The target is a protein from Campylobacterota that contains the C-terminal domain of MinC, an inhibitor of septum formation in bacteria. The binder is a 74-residue miniprotein.

Target sequence: MKVKQYSIKVFEISIDSQSSFLAFMDKNIIMLKHYLLYLKGEITPAIEEYLNAHEITYTTHLTLRGKTHQELVLKQSDLKIIDDIVRSGQDIKVQSDLLVLNRVNSGAKLQVEGNLIITGNVDGMIFCNGDFMLVKTSKKAMIVFNGVEIDGSLLQNKFNKIIFNGEEIIVTPIEKEPKWA

Starting binder: MTIKEKLTLQLKRMAEKFAGLVKDEDKKIEVIELVAYVMADKLIKNGVARVESKDYTIVFERRGDKVFVEVKRN

Predicted starting complex, target first:
Amino acid sequence: MKVKQYSIKVFEISIDSQSSFLAFMDKNIIMLKHYLLYLKGEITPAIEEYLNAHEITYTTHLTLRGKTHQELVLKQSDLKIIDDIVRSGQDIKVQSDLLVLNRVNSGAKLQVEGNLIITGNVDGMIFCNGDFMLVKTSKKAMIVFNGVEIDGSLLQNKFNKIIFNGEEIIVTPIEKEPKWA
Amino acid sequence: MTIKEKLTLQLKRMAEKFAGLVKDEDKKIEVIELVAYVMADKLIKNGVARVESKDYTIVFERRGDKVFVEVKRN
């Protein structure tokens, strides 16, 4: 007899309606196939048929002894792309990585929990809590990276990769042909 | 070649198809490569990576050392 021990990721989903659940499943089905779903709420015949047709692994009973598991917030994307100008008065909040393919105007605000890449000039306010960001900014911008305001004088006229290693901010210019590829 | 390197090359080629989203040609190569690098890491960790834009949702799925893509119009 062979015994293996491993961990799996679980998505806990509270079903408030059949239509909202099915819409959520359709949007995320490719991702959700890789997880165990813990479903709370009414499982209608239509929901059950959907889960079976897509061979989704799920349970309605998940009771674990010990410490309470950490609540996981479902990310609906790993990377979001914005290709429009981020305009004055916009306050954009993103839980994933974010790629902005345009400029960020003065009076605009970005709040990003993941990594941030902005290809245009930045004049607005940036809050980023990711592992890194890549920006080319003007002295007008306010940039806060993992709670530390970045002095605009540290940034060059090229794209700069900004990393916080736990002790200091490291600014590295990005060349046109990066060595990682 | 490592799995990450193989996945990154495939993602780079796929990202070049979407490079029309980048307005500035000088930034295009660096953006494509950085996105490919970040997405390869997510594919290694999760087996799947989801990209969302205004007009398209793109799902990358790893099967061994190969990347498969599904594009849905929003």

The site comprises the target strand carrying Leu79 and Ile81 and a neighbouring nonpolar surface that includes Leu99, Ile117 and Phe132. The binder's first strand pairs with that target strand, while its second helix covers the nonpolar surface. All structures and outcomes described here are computed, and none comes from experiment. Each design is made from, and compared with, the best one so far, called the template.

## Design 1: position 51

Upon Val51→Thr, the complex is predicted to form less readily. In the template, this first-strand valine rests against target Leu79 and Ile81; the variant has no reliable modelled placement. Threonine keeps valine's shape but exchanges a methyl for a hydroxyl, which is probably costly to bury between hydrocarbon side chains.

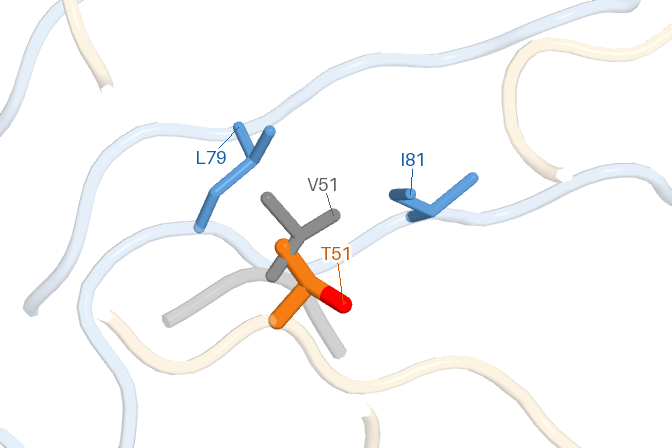
Val51→Thr beside target Leu79 and Ile81, with the old side chain gray, the new one orange and target residues blue. These views use one predicted model apiece and draw its polar contacts as dashes; some don't hold up in repeat predictions, and the text doesn't count them.

## Design 2: positions 12, 31 and 61

Lys12→Ala/Val31→Tyr/Glu61→His is computed to destabilize the complex, leaving its geometry uncertain. Binder Lys12 has no consistent target contact and Glu61 only grazes target Ile30 and His34, whereas Val31, in the second helix, sits against target Leu99 and Thr119. A tyrosine ring may be too bulky there, although the mutations are not separated.

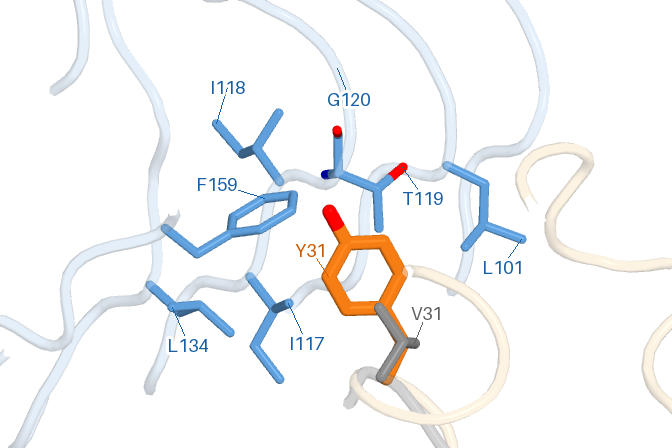
Val31→Tyr, laid onto the template's pose, among target residues including Leu101, Ile117, Thr119 and Leu134.

## Design 3: positions 8, 53 and 59

The Thr8→Ile/Ser53→Thr/Val59→Glu binder is expected to grip the target about as tightly as the template. Position 8 stays out of the interface, threonine keeps the loop's contact with target Ile81, and Glu59 gives up valine's contact with target Ile30. The binder shifts, gaining a hydrogen bond from its Glu52 to target Ser77 while its helix loses packing on target Lys176 and Trp180.

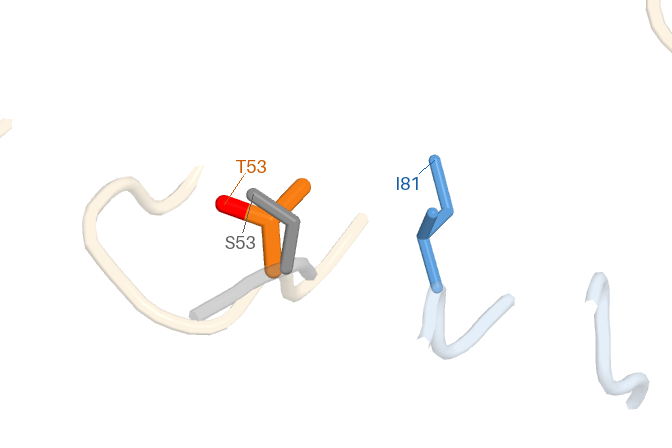
Ser53→Thr beside target Ile81.

## Design 4: position 61

Upon Glu61→Ala, the modelled complex forms about as readily. This second-strand glutamate only brushes target Ile30 and His34, and alanine still brushes the latter. Binder Glu30 loses its packing on target Lys176 at no evident cost. The carboxylate at position 61 appears dispensable.

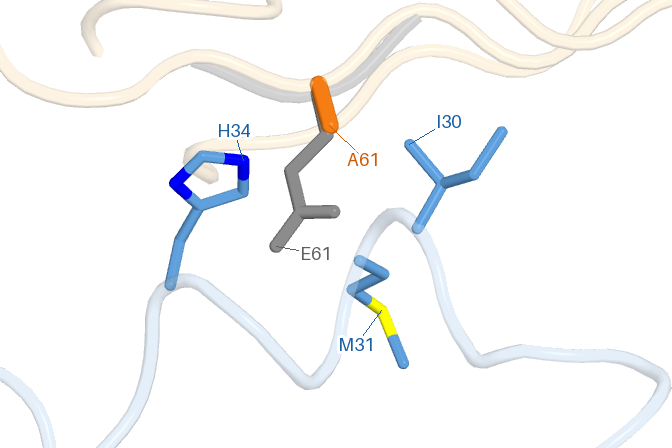
Glu61→Ala near target Ile30, Met31 and His34, with the old binder laid onto the new pose.

## Design 5: position 12

Lys12→Arg leaves the predicted stability of the complex essentially unchanged. Neither side chain makes a lasting target contact from the first helix, and the positive charge is conserved. The binder moves, and its Glu30 again slips off target Lys176.

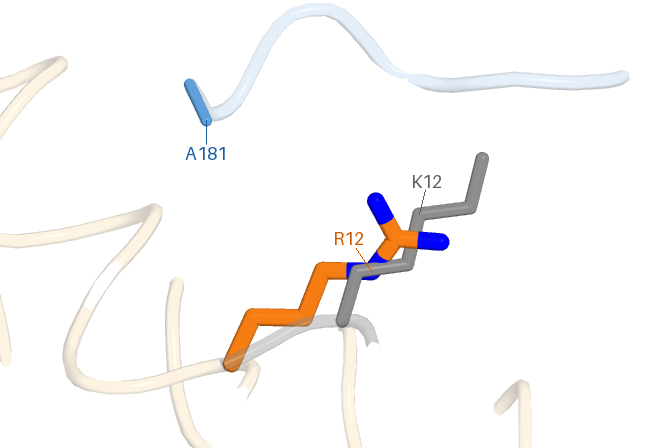
Lys12→Arg, with target Ala181.

## Design 6: position 35

The Val35→Leu form has much the same computed grip. Valine, in the second helix, lies just within reach of target Leu79, Leu99 and Ile117, yet the larger leucine merely grazes Leu79. The binder shifts and sheds helix contacts with target Thr119, Lys176 and Trp180, so the added bulk yields no new packing.

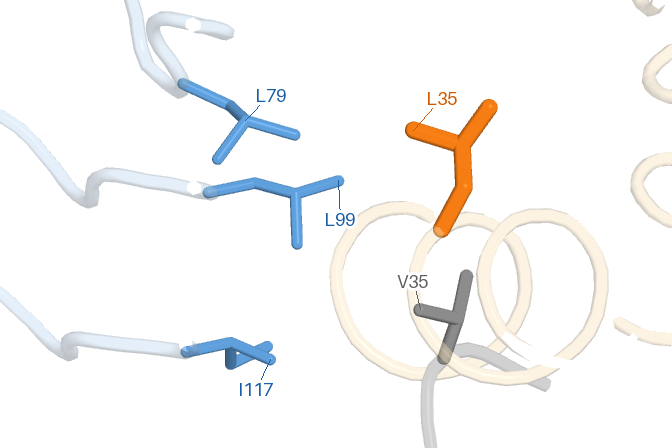
Val35→Leu near target Leu79, Leu99 and Ile117.

## Design 7: positions 31, 38 and 50

Upon Val31→His/Val38→Asn/Arg50→Tyr, the complex is predicted to form far less readily, and no dependable arrangement emerges. In the template, the valines cover target Leu99, Thr119 and Phe132, while Arg50 lies against target Ser77 and hydrogen-bonds with Asp78 and Leu79. Placing polar groups on the helix's nonpolar face is a plausible cause, but the tyrosine could also disturb the strand pairing.

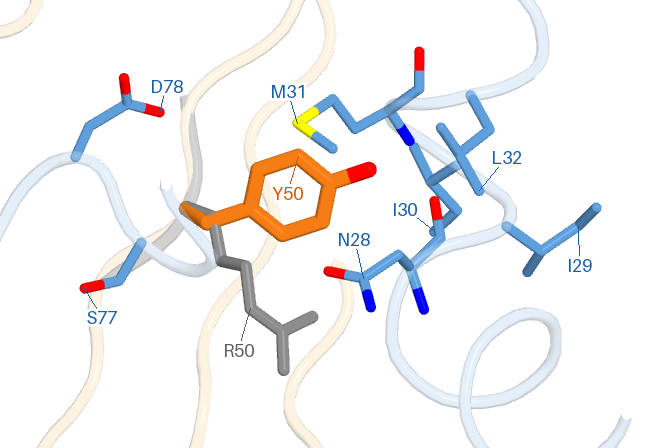
Arg50→Tyr, laid onto the template's pose, near target Ser77, Asp78 and the stretch from Asn28 to Leu32.

## Design 8: position 38

Val38→Leu stabilizes the modelled complex. Valine contacts target Phe132, whereas the longer leucine reaches target Leu79 and Ile117. As the helix resettles, binder Val31, Leu34 and Tyr37 gain target Leu101, Leu99 and Phe132 respectively, while packing on target Thr119, Leu134 and Lys176 is lost. The benefit probably comes from a closer nonpolar fit along the helix, and this design becomes the template.

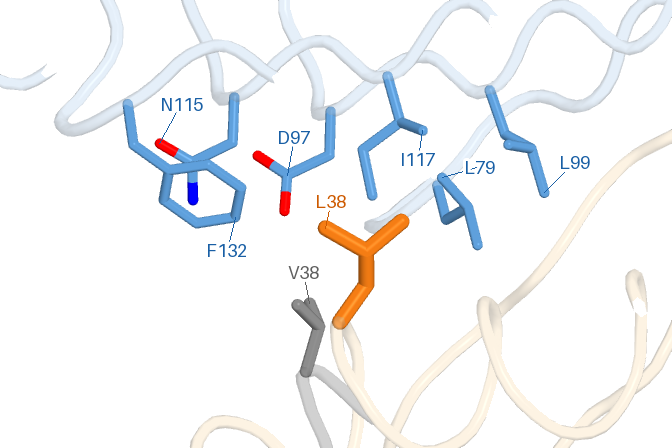
Val38→Leu among target residues including Leu79, Ile117 and Phe132.

## Design 9: positions 22, 37 and 39

The Val22→Ile/Tyr37→His/Met39→Leu binder is predicted to grip more tightly. In the loop before the second helix, Ile22 reaches target Leu101, which valine does not consistently touch in the template. However, His37 abandons tyrosine's packing on target Phe132 and Trp180 and its hydrogen bond to Lys161. Leu39 only skims target Leu79, where methionine lies against both it and Asp78, and binder Leu34 and Leu38 lose some packing too. The contacts do not readily explain the gain, and no single mutation can be credited. All three pass into the template.

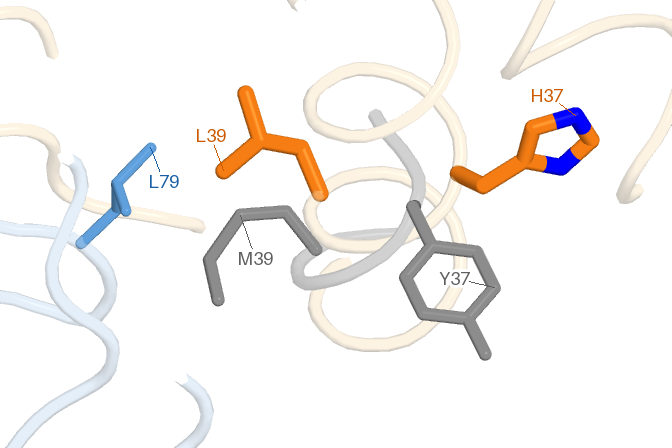
Tyr37→His/Met39→Leu with target Leu79, the old binder laid onto the new pose.

## Design 10: position 49

Upon Ala49→Val, the complex is expected to form about as readily. In a shifted pose, this first-strand residue goes from grazing target Asp78 to resting on it. Hydrocarbon offers little to a charged partner, which may explain the lack of benefit.

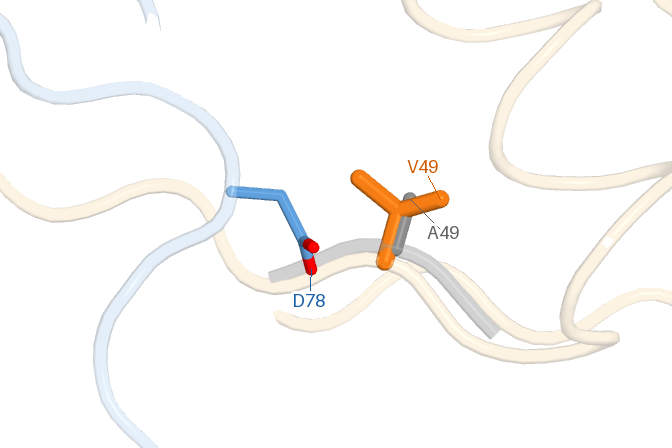
Ala49→Val beside target Asp78, with the old binder laid onto the new pose.

## Design 11: position 26

Asp26→Phe leaves computed stability about where it was. The aspartate, early in the second helix, is now only in marginal contact with target Trp180. Phenylalanine meets target Leu101 as the binder moves, but this chemically suitable pairing brings no clear advantage.

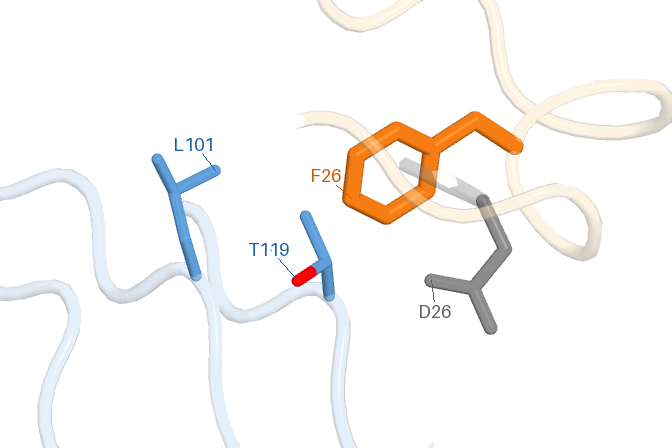
Asp26→Phe near target Leu101 and Thr119, with the old binder laid onto the new pose.

## Design 12: positions 30, 34 and 52

The Glu30→Thr/Leu34→Lys/Glu52→Ser form holds the target about as tightly in the prediction. Binder position 30 trades target Trp180 for Leu134, and position 34 trades target Ile117 for Phe132, perhaps using lysine's hydrocarbon stem. Ser52 preserves the backbone hydrogen bonds to target Leu79 and Ile81 and adds a bond to Ser77. New helix contacts with target Asn115, Ile117 and Phe159 in the shifted pose may offset the loss of leucine.

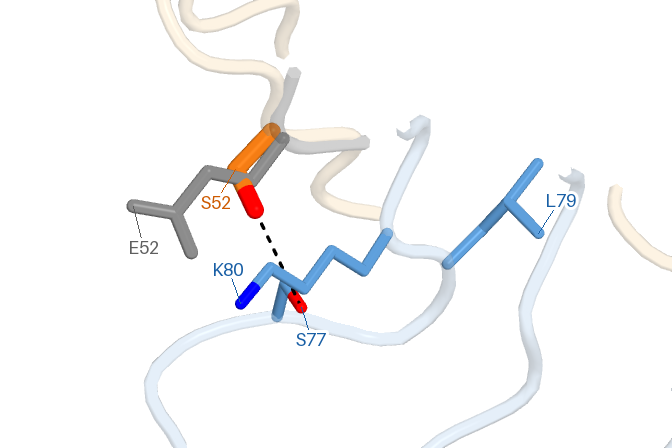
Glu52→Ser beside target Ser77, Leu79 and Lys80, with the old binder laid onto the new pose.

## Design 13: positions 38, 52 and 62

Upon Leu38→Val/Glu52→Leu/Arg62→Lys, the modelled complex forms about as readily. Leucine and valine at position 38 both touch target Phe132 in this background, and position 62 remains clear of the target. Leu52 keeps its backbone pairing and adds packing on target Asp78. Binder Lys42 moves toward target Gln76 and Ser77, while Arg50 loses part of its hold on Ser77 and Asp78. Leucine's earlier advantage at position 38 may depend on context, or be masked here.

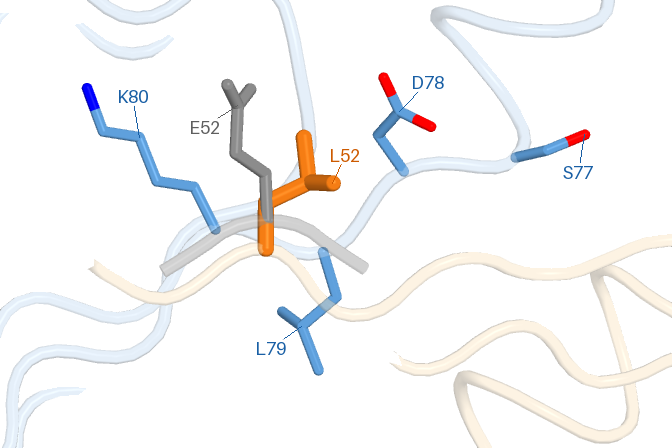
Glu52→Leu beside target Ser77, Asp78, Leu79 and Lys80.

## Design 14: positions 22, 38 and 52

Ile22→Met/Leu38→Ile/Glu52→Leu has little effect on predicted stability. Met22 lets go of target Leu101, Ile38 keeps target Phe132, and Leu52 again retains its backbone bonds while touching target Asp78. Binder Arg50 loses its hydrogen bonds to Asp78, but Lys42 gains bonds to the target backbone at Gln76 and Asp78, a possible compensation.

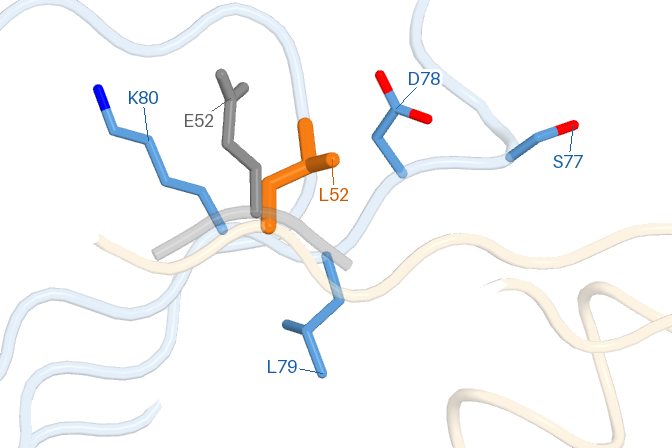
Glu52→Leu in this design, with target Ser77, Asp78, Leu79 and Lys80.

## Design 15: position 27

The Lys27→Leu binder is predicted to grip far more tightly. In the template, lysine lies against target Trp180; leucine instead settles on target Thr119 and Phe159. The binder repositions, bringing its Phe18 onto target Ile81, Ile22 onto Thr119 and Asp26 onto Lys176. A compact, uncharged side chain is easier to bury than lysine and probably seats the start of the second helix better. This design becomes the template.

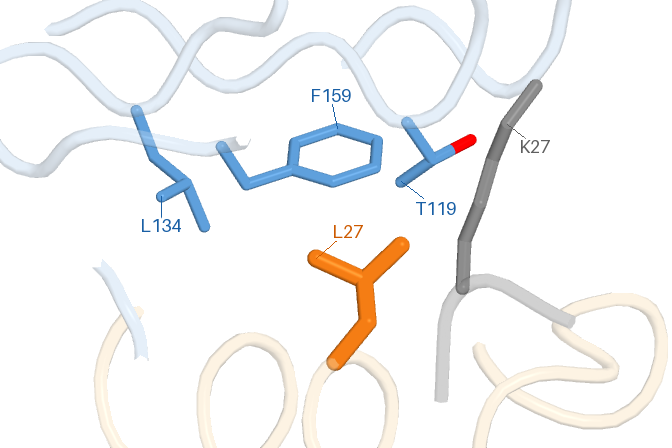
Lys27→Leu near target Thr119, Leu134 and Phe159, with the old binder laid onto the new pose.

## Design 16: position 9

Upon Leu9→Glu, the computed complex forms far less readily and has no trustworthy geometry. This first-helix leucine makes no regular target contact, so the interface offers no direct explanation. The new charge may disrupt the binder's own nonpolar packing.

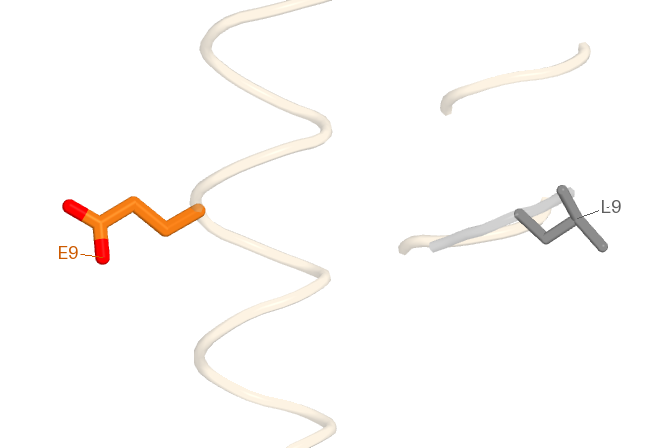
Leu9→Glu, laid onto the template's pose, with no target residue close enough to draw.

## Design 17: position 53

Ser53→Ala strongly destabilizes the modelled complex. Serine only grazes target Ile81, and alanine loses even that. The binder shifts: its Phe18 leaves target Ile81 for Leu101, Leu27 leaves Thr119, and Lys42 leaves Asp78, while Lys17 gains a salt bridge to target Asp83. Since threonine is tolerated in Design 3, alongside other mutations, a hydroxyl may help shape this loop.

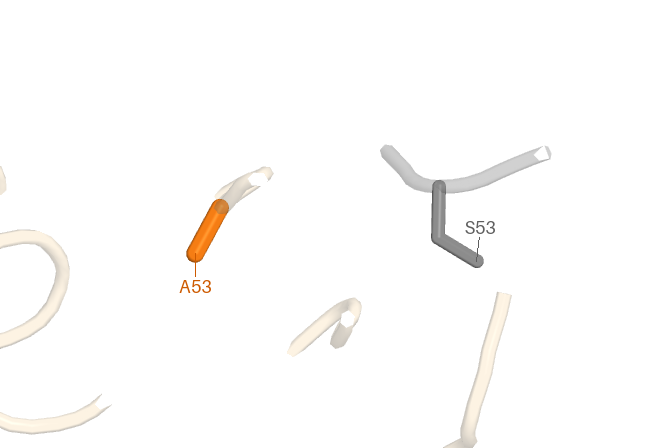
Ser53→Ala, with the old binder laid onto the new pose and no target residue close enough to draw.

## Design 18: positions 27, 34 and 50

The Leu27→Phe/Leu34→Ile/Arg50→Lys form is expected to grip far less tightly, and its position on the target is unresolved. In the template, Leu27 contacts target Thr119 and Phe159, Leu34 contacts target Ile117, Phe132 and Leu134, and Arg50 lies along target Gln76 to Leu79. Each mutation keeps its chemical class, suggesting that shape matters, but their effects cannot be disentangled.

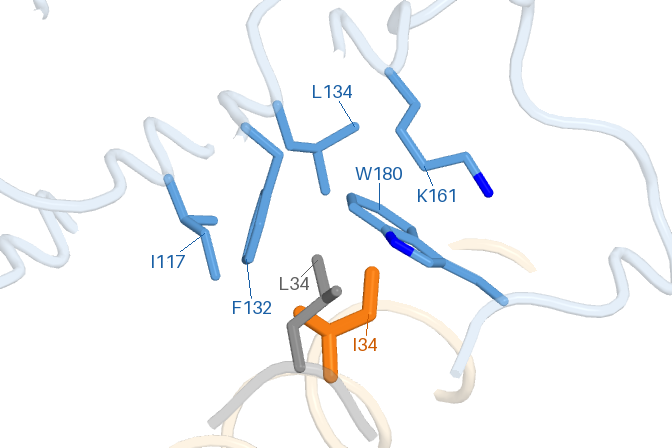
Leu34→Ile among target Ile117, Phe132, Leu134, Lys161 and Trp180.

## The resulting binder

The best design overall is Design 15, carrying Val22→Ile/Lys27→Leu/Tyr37→His/Val38→Leu/Met39→Leu. It is predicted to bind far better than the starting design, with a confidently modelled interface.

Final binder: MTIKEKLTLQLKRMAEKFAGLIKDEDLKIEVIELVAHLLADKLIKNGVARVESKDYTIVFERRGDKVFVEVKRN

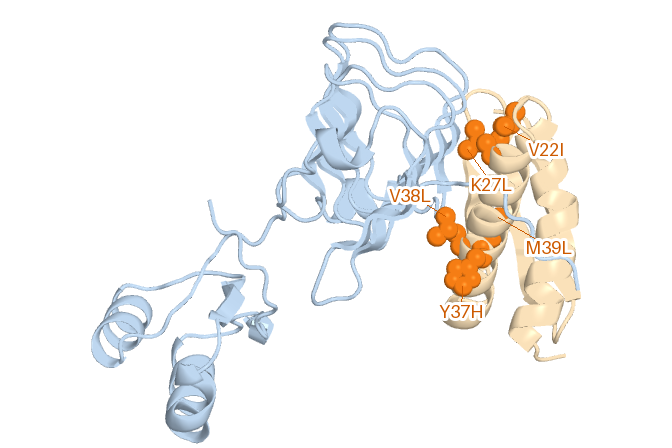
The final complex, with the target pale blue, the binder pale orange and side chains that differ from the start as orange spheres.

The predictions favor a binder that combines strand pairing with a nonpolar helix face. Binder positions 50 and 52 bond through their backbone to target Asp78, Leu79 and Ile81. Position 52 accepts varied side chains, whereas position 51 needs a nonpolar one, such as valine, against target Leu79 and Ile81. Phe18 also covers target Ile81, and Leu39 meets Leu79.

Along the second helix, moderately sized aliphatic residues are favored. The clearest gains come from leucine at position 27, against target Thr119 and Phe159, and at position 38, which finally rests on target Asp97, Asn115 and Phe132. Binder Val31 and Leu34 cover the surface around target Ile117, and Ile22 extends the contact to target Leu101. Salt bridges from binder Glu30 to target Lys161 and from binder Lys54 to target Asp84 complete the interface.

The predictions argue against a hydroxyl at binder position 51, a negative charge at position 9 and loss of the hydroxyl at position 53. Rings at positions 27 and 31, asparagine at 38, isoleucine at 34 and replacement of Arg50 also warrant caution, though the evidence against them comes only from combined mutations.